# Designing an antibody Fv against a CENP-V/GFA domain protein

Our target is a CENP-V/GFA domain-containing protein from Alphaproteobacteria.

Target sequence: MEHRGGCHCGNLRVKLRLTRPPGDNPLRSCSCSFCRAHATRTLSDPGGLFEVWAEDWSLVEHYRFGSQTADFLICRRCGVYVGAVCETPSGLRAVVNTKALDDREAFSQGPTRRDHEGETTEARLARRGANWMPAVLHRAD

Starting Fv, numbered sequentially along each chain: VH: QVQLVQSGAEVKKPGASVKVSCKAFGYTFTKHSIHWVRQAPGQGLEWVGWIEPKYGMTNYAQKFQGRVTMTRDTSISTAYMELSRLRSDDTAVYYCARLSQQLVAFDIWGQGTMVTVSS VL: DIQMTQSPSSVSASVGDRVTIACRASESVGINLNWYQQRPGKAPQLLIYAADKLQSGVPSRFSGSGSGTDFTLTINSLQPEDFATYYCQQYHKNRSTFGGGTKLEIK

Structure prediction before any mutation:
Amino acid sequence: MEHRGGCHCGNLRVKLRLTRPPGDNPLRSCSCSFCRAHATRTLSDPGGLFEVWAEDWSLVEHYRFGSQTADFLICRRCGVYVGAVCETPSGLRAVVNTKALDDREAFSQGPTRRDHEGETTEARLARRGANWMPAVLHRAD
Amino acid sequence: QVQLVQSGAEVKKPGASVKVSCKAFGYTFTKHSIHWVRQAPGQGLEWVGWIEPKYGMTNYAQKFQGRVTMTRDTSISTAYMELSRLRSDDTAVYYCARLSQQLVAFDIWGQGTMVTVSS
Amino acid sequence: DIQMTQSPSSVSASVGDRVTIACRASESVGINLNWYQQRPGKAPQLLIYAADKLQSGVPSRFSGSGSGTDFTLTINSLQPEDFATYYCQQYHKNRSTFGGGTKLEIK
């Protein structure tokens, strides 16, 4: 199952491979202030793949906050948040903001609120390594 | 440029321990896990485990749990694998390999270290 | 741990032939599968990552396909340098296993 998307201006482009139909993937609404402000619906499939291209990587914000362990990928030109990536013991892993997908309406299931308060950095990285999806950032180097 | 350089061959007796080193060059050592993979003569590849160098987190294949210890020294960009209570069937070439964050695959391998366990 | 079964264990072929090598996982690994080539006396080298993506510098005669439990490495128009042993590797979640290998020999 392949899904495409990106930011509004076309600088960020994404491709998402899933092992399940859109409706069968749990969506999450993170309770942090960033995710609430964006009304995000995030998804990850450890058997899937999240790929990101940019026409101009200098126009891609790698925003960090809180524990500073993940990069939230936002287009600086149009402001659209496409997903977050994290370096883990098992490689680069991601969650996707399903609102950035072209077929976002197919992801209509209700989200589950998630809270990982009190988690150590080591536990967070291990959980993401197991549960987030592999990611590839297509950079020119 | 980017490479992993391993310590030299070792000959050990049964019951002893061996510690193999793997020094990283040309990249930020703490950004990539180091995996260990062994290959007995004439046999296939066997995954031993990994160490994440920034925090020292490890994960070992079940077969080696209790006999293998992976460590690192970030000041010299070096990972170590120690295998204890050696048996003759531990005779193998031991490779270290870098897990590429970008590819999620072993993109750089060390040259291998032959460990021979004989009476 | 997830078991990986490769077939065949060896294959004899001639330069110019097309060869396929299969890899089966004991449970779904999604697309979390890599392929490596190993020449005698050398460390393995990455060929394919994420089931079907060619590593930089790998000739286009190599291709990977599959997802879930069934995967294939295909070599079109074999060259002399392709006679080696090939391994699949799953990396699903925080653990890894290799297939038993497939030795590709010149006929």

Every structure and every effect on binding that we discuss comes from computation, not from an experiment.

## Step 1

We begin with heavy glutamine 101 to aspartate, light asparagine 32 to leucine and light lysine 53 to phenylalanine. Gln101 hydrogen-bonds to the target backbone at Thr88 and Leu92, Asn32 does so at Pro46, and Lys53 pairs with target Glu51.

Set against the starting design, our template, this variant is a far weaker predicted binder. It has no reliable pose, so we can only suspect that the polar contacts are missed.

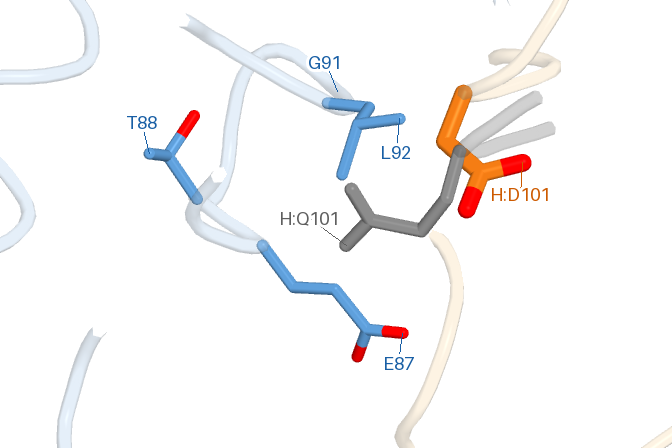
Heavy glutamine 101 to aspartate, with the old side chain gray, the new one orange, and target Glu87, Thr88, Gly91 and Leu92 blue. Throughout, dashed lines are the polar contacts of just the one model drawn; a bond that most other predictions lack is treated as absent in the text.

## Step 2

Take light glycine 30 to methionine. The glycine just grazes target Thr19 and Gly47.

Predicted affinity falls sharply, and the binder's placement becomes uncertain. Perhaps this loop needs glycine's small size or backbone freedom.

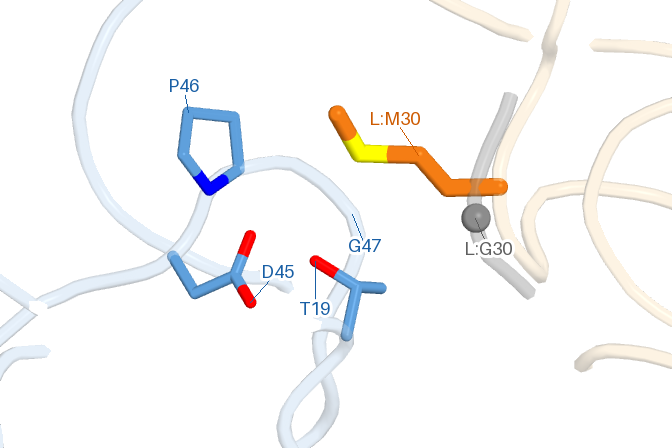
Light glycine 30 to methionine, near target Thr19, Pro46 and Gly47.

## Step 3

Now consider light lysine 93 to asparagine. The lysine rests against target Pro46.

The computed outcome is a large loss against the template, with no dependable structure to inspect. A short polar side chain may cover the proline ring poorly.

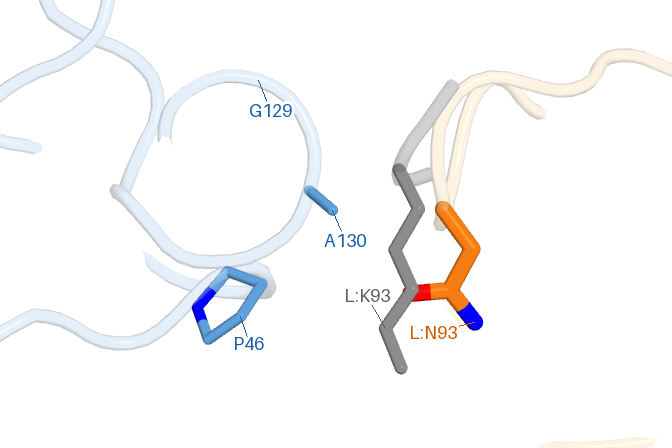
Light lysine 93 to asparagine, beside target Pro46, Gly129 and Ala130.

## Step 4

The heavy chain takes tyrosine 55 to arginine, glutamine 101 to tyrosine and glutamine 102 to tyrosine. Tyr55 lies on target helix residues Thr121, Glu122 and Leu125. Both glutamines bond to target backbone, Gln102 at Leu137.

The prediction is a large loss of affinity. No trustworthy pose emerges, and we cannot apportion blame.

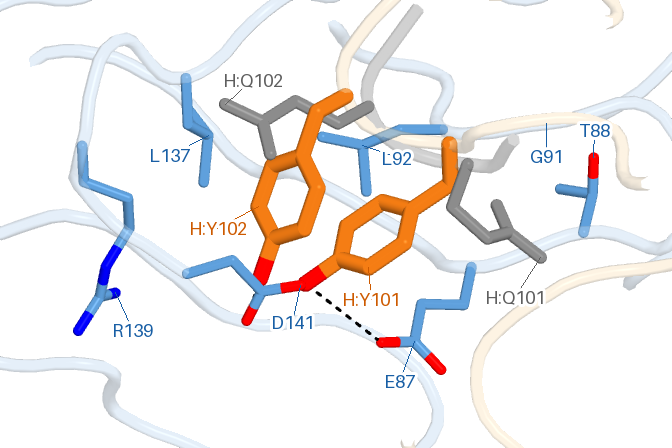
Heavy glutamines 101 and 102 to tyrosine, with target Glu87, Thr88, Leu92 and Leu137.

## Step 5

Consider heavy glutamate 52 to tyrosine. The glutamate sits against Pro89 in a target loop.

If tested, this mutation is expected to come out far ahead of the template, so we carry it forward. Tyr52 covers both target Thr88 and Pro89. An aromatic face probably suits proline better than a carboxylate, which is costly to shield from water.

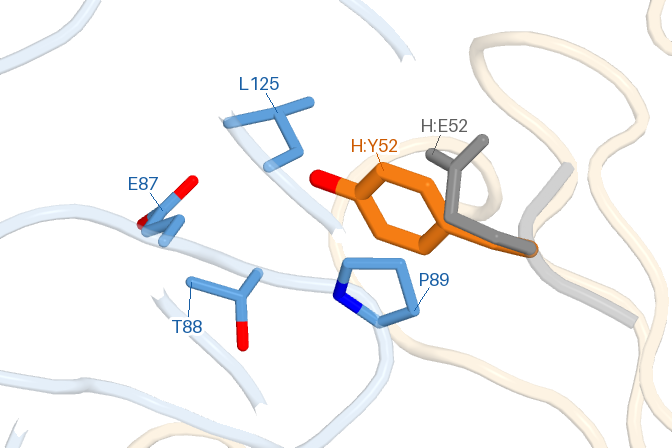
Heavy glutamate 52 to tyrosine, beside target Thr88 and Pro89.

## Step 6

We combine heavy tyrosine 52 to arginine, light asparagine 32 to aspartate and light aspartate 52 to serine. On the target, the old residues respectively cover Thr88 and Pro89, bond to the Pro46 backbone, and form a salt bridge with Arg17.

This variant is modelled as a far weaker binder than the template. Its pose is unresolved, though giving up the tyrosine plausibly contributes.

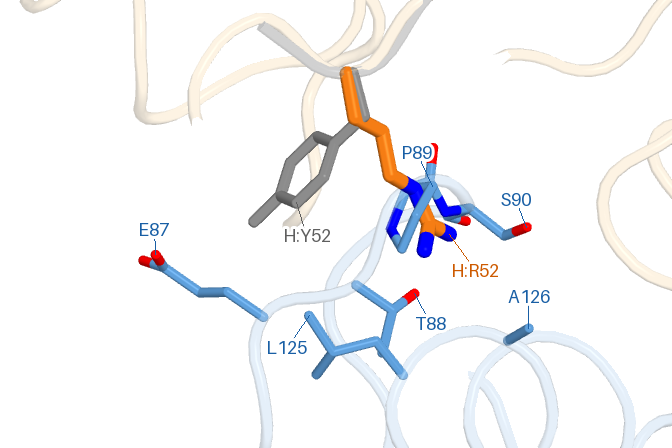
Heavy tyrosine 52 to arginine, laid onto the template's pose, near target Thr88, Pro89 and Leu125.

## Step 7

Here we have heavy tyrosine 55 to asparagine, methionine 57 to alanine and glutamine 101 to phenylalanine. Tyr55 touches target Thr121 and Leu125, Met57 spans target Pro89 and Glu122, and Gln101 grips the target backbone.

Predicted affinity is greatly reduced. Asn55 and Ala57 scarcely reach target Glu122. Phe101 keeps the main-chain bond to target Leu92 and packs there, but its ring cannot make glutamine's hydrogen bonds. Either loss could matter.

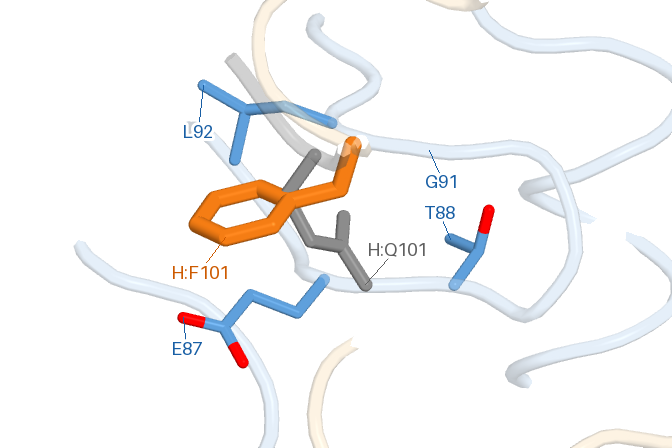
Heavy glutamine 101 to phenylalanine, among target Glu87, Thr88, Gly91 and Leu92.

## Step 8

Next is light asparagine 94 to threonine. On the target, the asparagine bonds to Ser90 and the Ala126 backbone, and lies against Gly129 and Ala130.

The computed outcome is a wash, and the template stays. Thr94 keeps the packing without those bonds. A new backbone hydrogen bond from light Lys93 to target Arg93 may compensate.

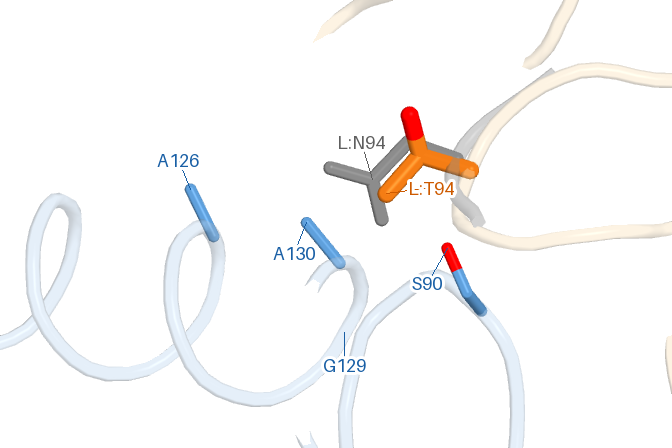
Light asparagine 94 to threonine, with target Ser90, Ala126, Gly129 and Ala130.

## Step 9

We try heavy lysine 31 to arginine, heavy serine 33 to tyrosine and light aspartate 52 to alanine. Lys31 and Asp52 form salt bridges with target Glu87 and Arg17 respectively, while Ser33 bonds to the backbone of target Pro89.

We get a large predicted loss of affinity. Arg31 keeps its bridge but nears the like-charged target Arg64, and Ala52 makes no lasting contact. The pose shifts, with Tyr33 taking over target Thr88 and Pro89 from heavy Tyr52. The two rings may be competing for one surface.

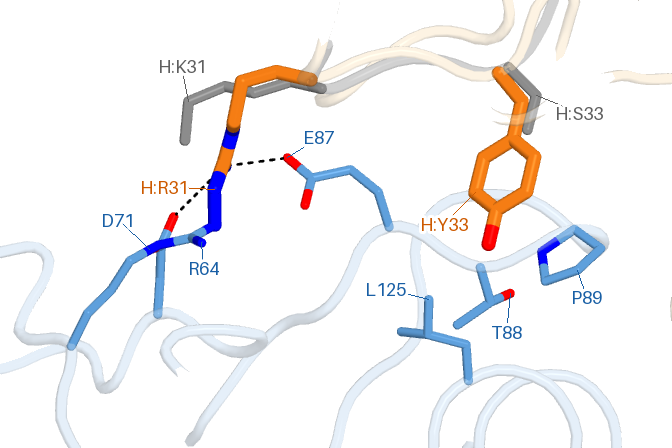
Heavy serine 33 to tyrosine and lysine 31 to arginine, with the old binder laid onto the new pose, near target Arg64, Glu87 and Pro89.

## Step 10

What about heavy leucine 99 to tyrosine? The leucine leans on target Ser90.

We expect this mutation to come out behind the template. Tyr99 also reaches target Gly91, but heavy Gln101 loses its main-chain bond to target Leu92. The extra bulk probably nudges the binder's loop out of register.

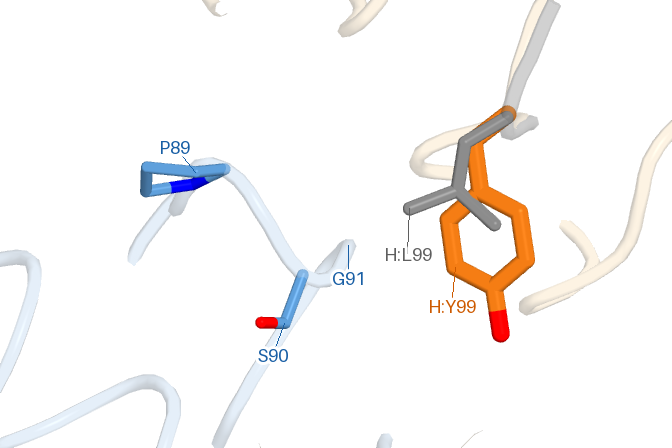
Heavy leucine 99 to tyrosine, beside target Pro89, Ser90 and Gly91.

## Step 11

We turn to light isoleucine 31 to tyrosine. The isoleucine contacts target Gly48 and Leu49 and shares a main-chain hydrogen bond with Gly47.

The variant is a stronger predicted binder and becomes the template. Tyr31 keeps that bond and trades target Leu49 for Arg17. Aromatic rings often pack well against arginine, which may explain the gain.

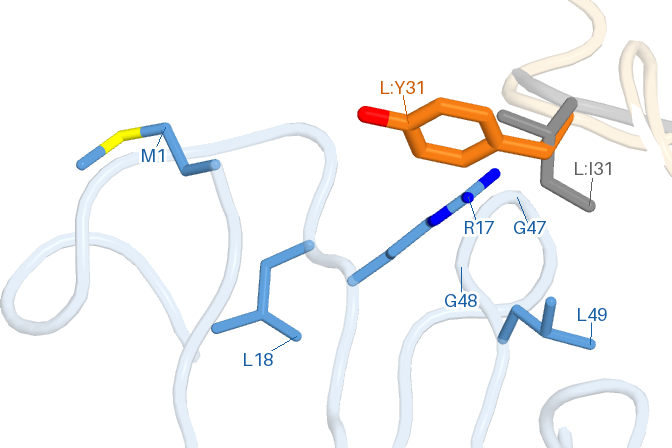
Light isoleucine 31 to tyrosine, with target Arg17, Gly47, Gly48 and Leu49.

## Step 12

Now come heavy glutamine 102 to methionine, light aspartate 52 to tyrosine and light lysine 93 to phenylalanine. Here Gln102 only skims target Ala135 to Leu137, and Asp52 pairs with target Arg17. Lys93 touches target Pro46 and Ala130, its backbone bonding to target Arg93.

Predicted affinity is reduced. Met102 meets target Leu137 and Tyr52 hydrogen-bonds to target Arg17, but the salt bridge is gone, and Phe93 retains only the proline contact. The added packing apparently fails to repay the losses.

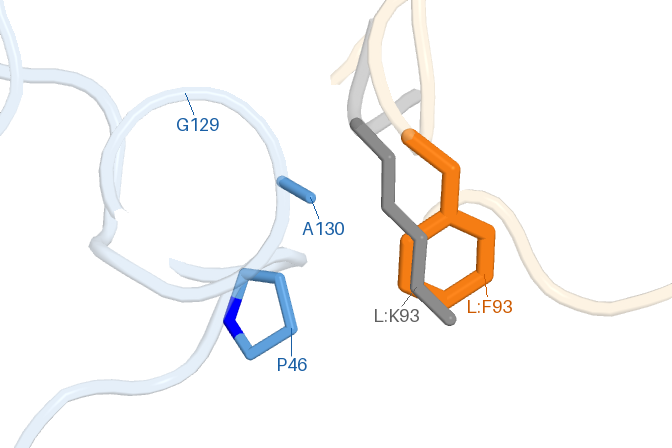
Light lysine 93 to phenylalanine, near target Pro46, Gly129 and Ala130.

## Step 13

This step joins heavy glutamine 101 to asparagine, light glycine 30 to asparagine and light histidine 92 to leucine. Gln101 bonds to target Thr88 and Leu92, Gly30 brushes target Thr19 and Gly47, and His92 rests on target Pro46.

The computed outcome is a large loss. Asn101 keeps only its main-chain bond, and light Leu92 hardly reaches the proline. Asn30 packs more closely, yet light Tyr31 and Asn32 lose their bonds to target backbone, and heavy Lys31 loses its salt bridge. The damage seems spread over both chains.

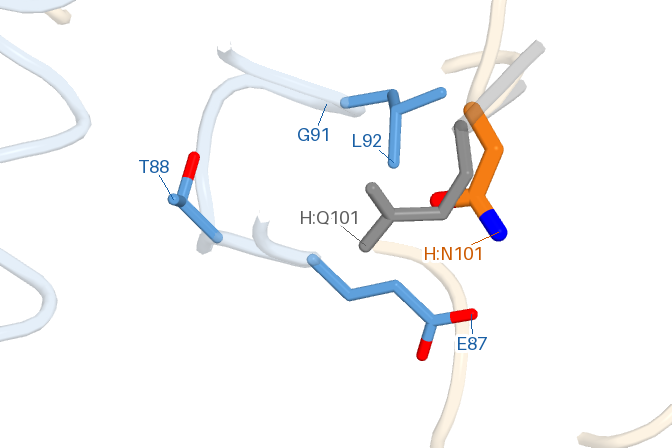
Heavy glutamine 101 to asparagine, among target Glu87, Thr88, Gly91 and Leu92.

## Step 14

Consider heavy valine 104 to glycine, light lysine 53 to leucine and light histidine 92 to phenylalanine. Val104 lightly touches the target around Ser90, and His92 lies on target Pro46. Lys53 pairs with target Glu51 but sits near target Lys15 and Arg17.

The prediction is a gain of affinity, and all three mutations enter the template. Leu53 packs against the glutamate, Phe92 covers the proline, Gly104 makes little contact, and light Tyr31 picks up target Leu49. Relief of charge repulsion may help, although no mutation is isolated.

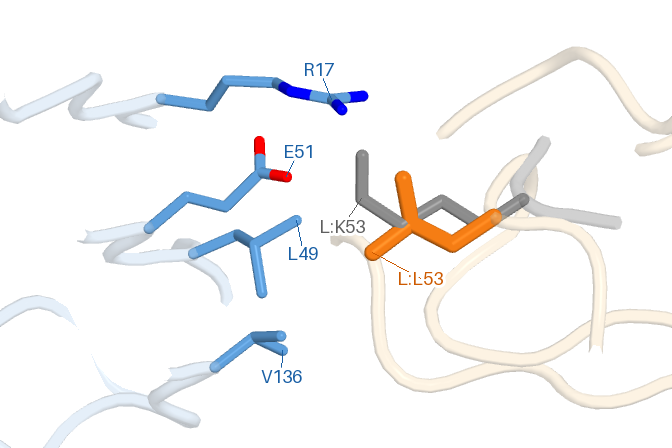
Light lysine 53 to leucine, with target Arg17, Leu49, Glu51 and Val136.

## Step 15

We try heavy tyrosine 55 to arginine, heavy methionine 57 to tyrosine and light phenylalanine 92 to valine. Tyr55 lies along the target helix, Met57 touches target Pro89, Glu122 and Ala126, and Phe92 covers target Pro46.

This combination is expected to finish behind the template. Arg55 holds only target Thr121, Tyr57 engages only target Glu122, adding a hydrogen bond, and Val92 falls out of contact. Thinner packing is the likely cost.

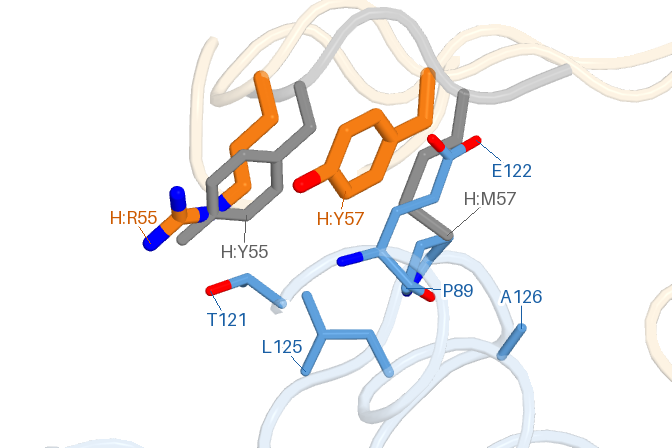
Heavy methionine 57 to tyrosine and tyrosine 55 to arginine, near target Pro89, Thr121, Glu122 and Leu125.

## Step 16

Take heavy lysine 31 to arginine alone. The lysine lies against target Glu87 in a salt bridge.

The variant is predicted to bind about as well as the template, which we keep. Arg31 makes the same contacts, suggesting that either positive residue serves and that the loss in step 9 owes more to the other mutations.

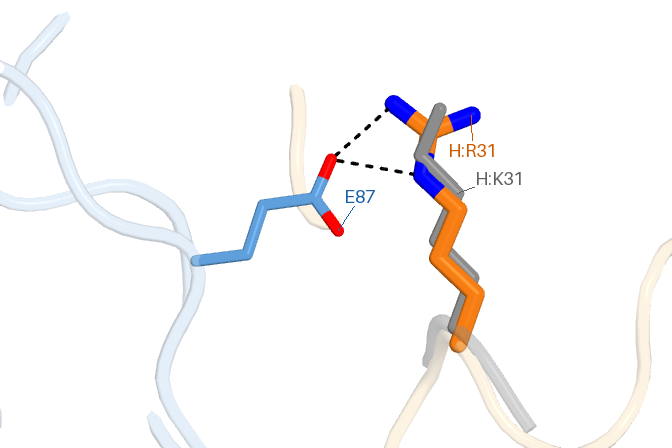
Heavy lysine 31 to arginine, beside target Glu87.

## What this target wants

Our best design, from step 14, carries heavy Tyr52 and Gly104 with light Tyr31, Leu53 and Phe92. It is predicted to bind far better than the start, with a confidently modelled interface.

Final sequence: VH: QVQLVQSGAEVKKPGASVKVSCKAFGYTFTKHSIHWVRQAPGQGLEWVGWIYPKYGMTNYAQKFQGRVTMTRDTSISTAYMELSRLRSDDTAVYYCARLSQQLGAFDIWGQGTMVTVSS VL: DIQMTQSPSSVSASVGDRVTIACRASESVGYNLNWYQQRPGKAPQLLIYAADLLQSGVPSRFSGSGSGTDFTLTINSLQPEDFATYYCQQYFKNRSTFGGGTKLEIK

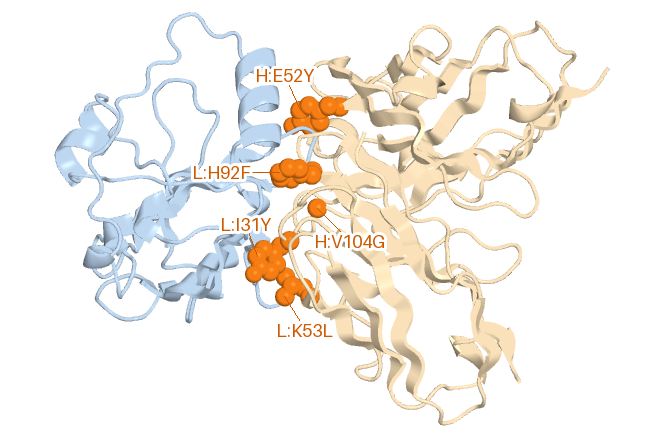
The whole final complex, with the target pale blue, the binder pale orange and the side chains that differ from the start as orange spheres.

The predictions favor aromatic rings in particular places: above all heavy Tyr52 on target Thr88 and Pro89, then light Tyr31 against target Arg17. Light Leu53, light Phe92 and heavy Gly104 are favored as a group.

They also favor keeping light Gly30 and Lys93, and accept lysine or arginine at heavy 31. Combined mutations suggest preserving heavy Gln101 and light Asn32 for bonds to target backbone, light Asp52 for its salt bridge, and heavy Tyr55 and Met57 for packing along the target helix.

Finally, they discourage tyrosine's bulk at heavy 99 and probably at heavy 33. Beside the target's Pro89 loop, a new contact seems a poor bargain when it displaces a neighbor's.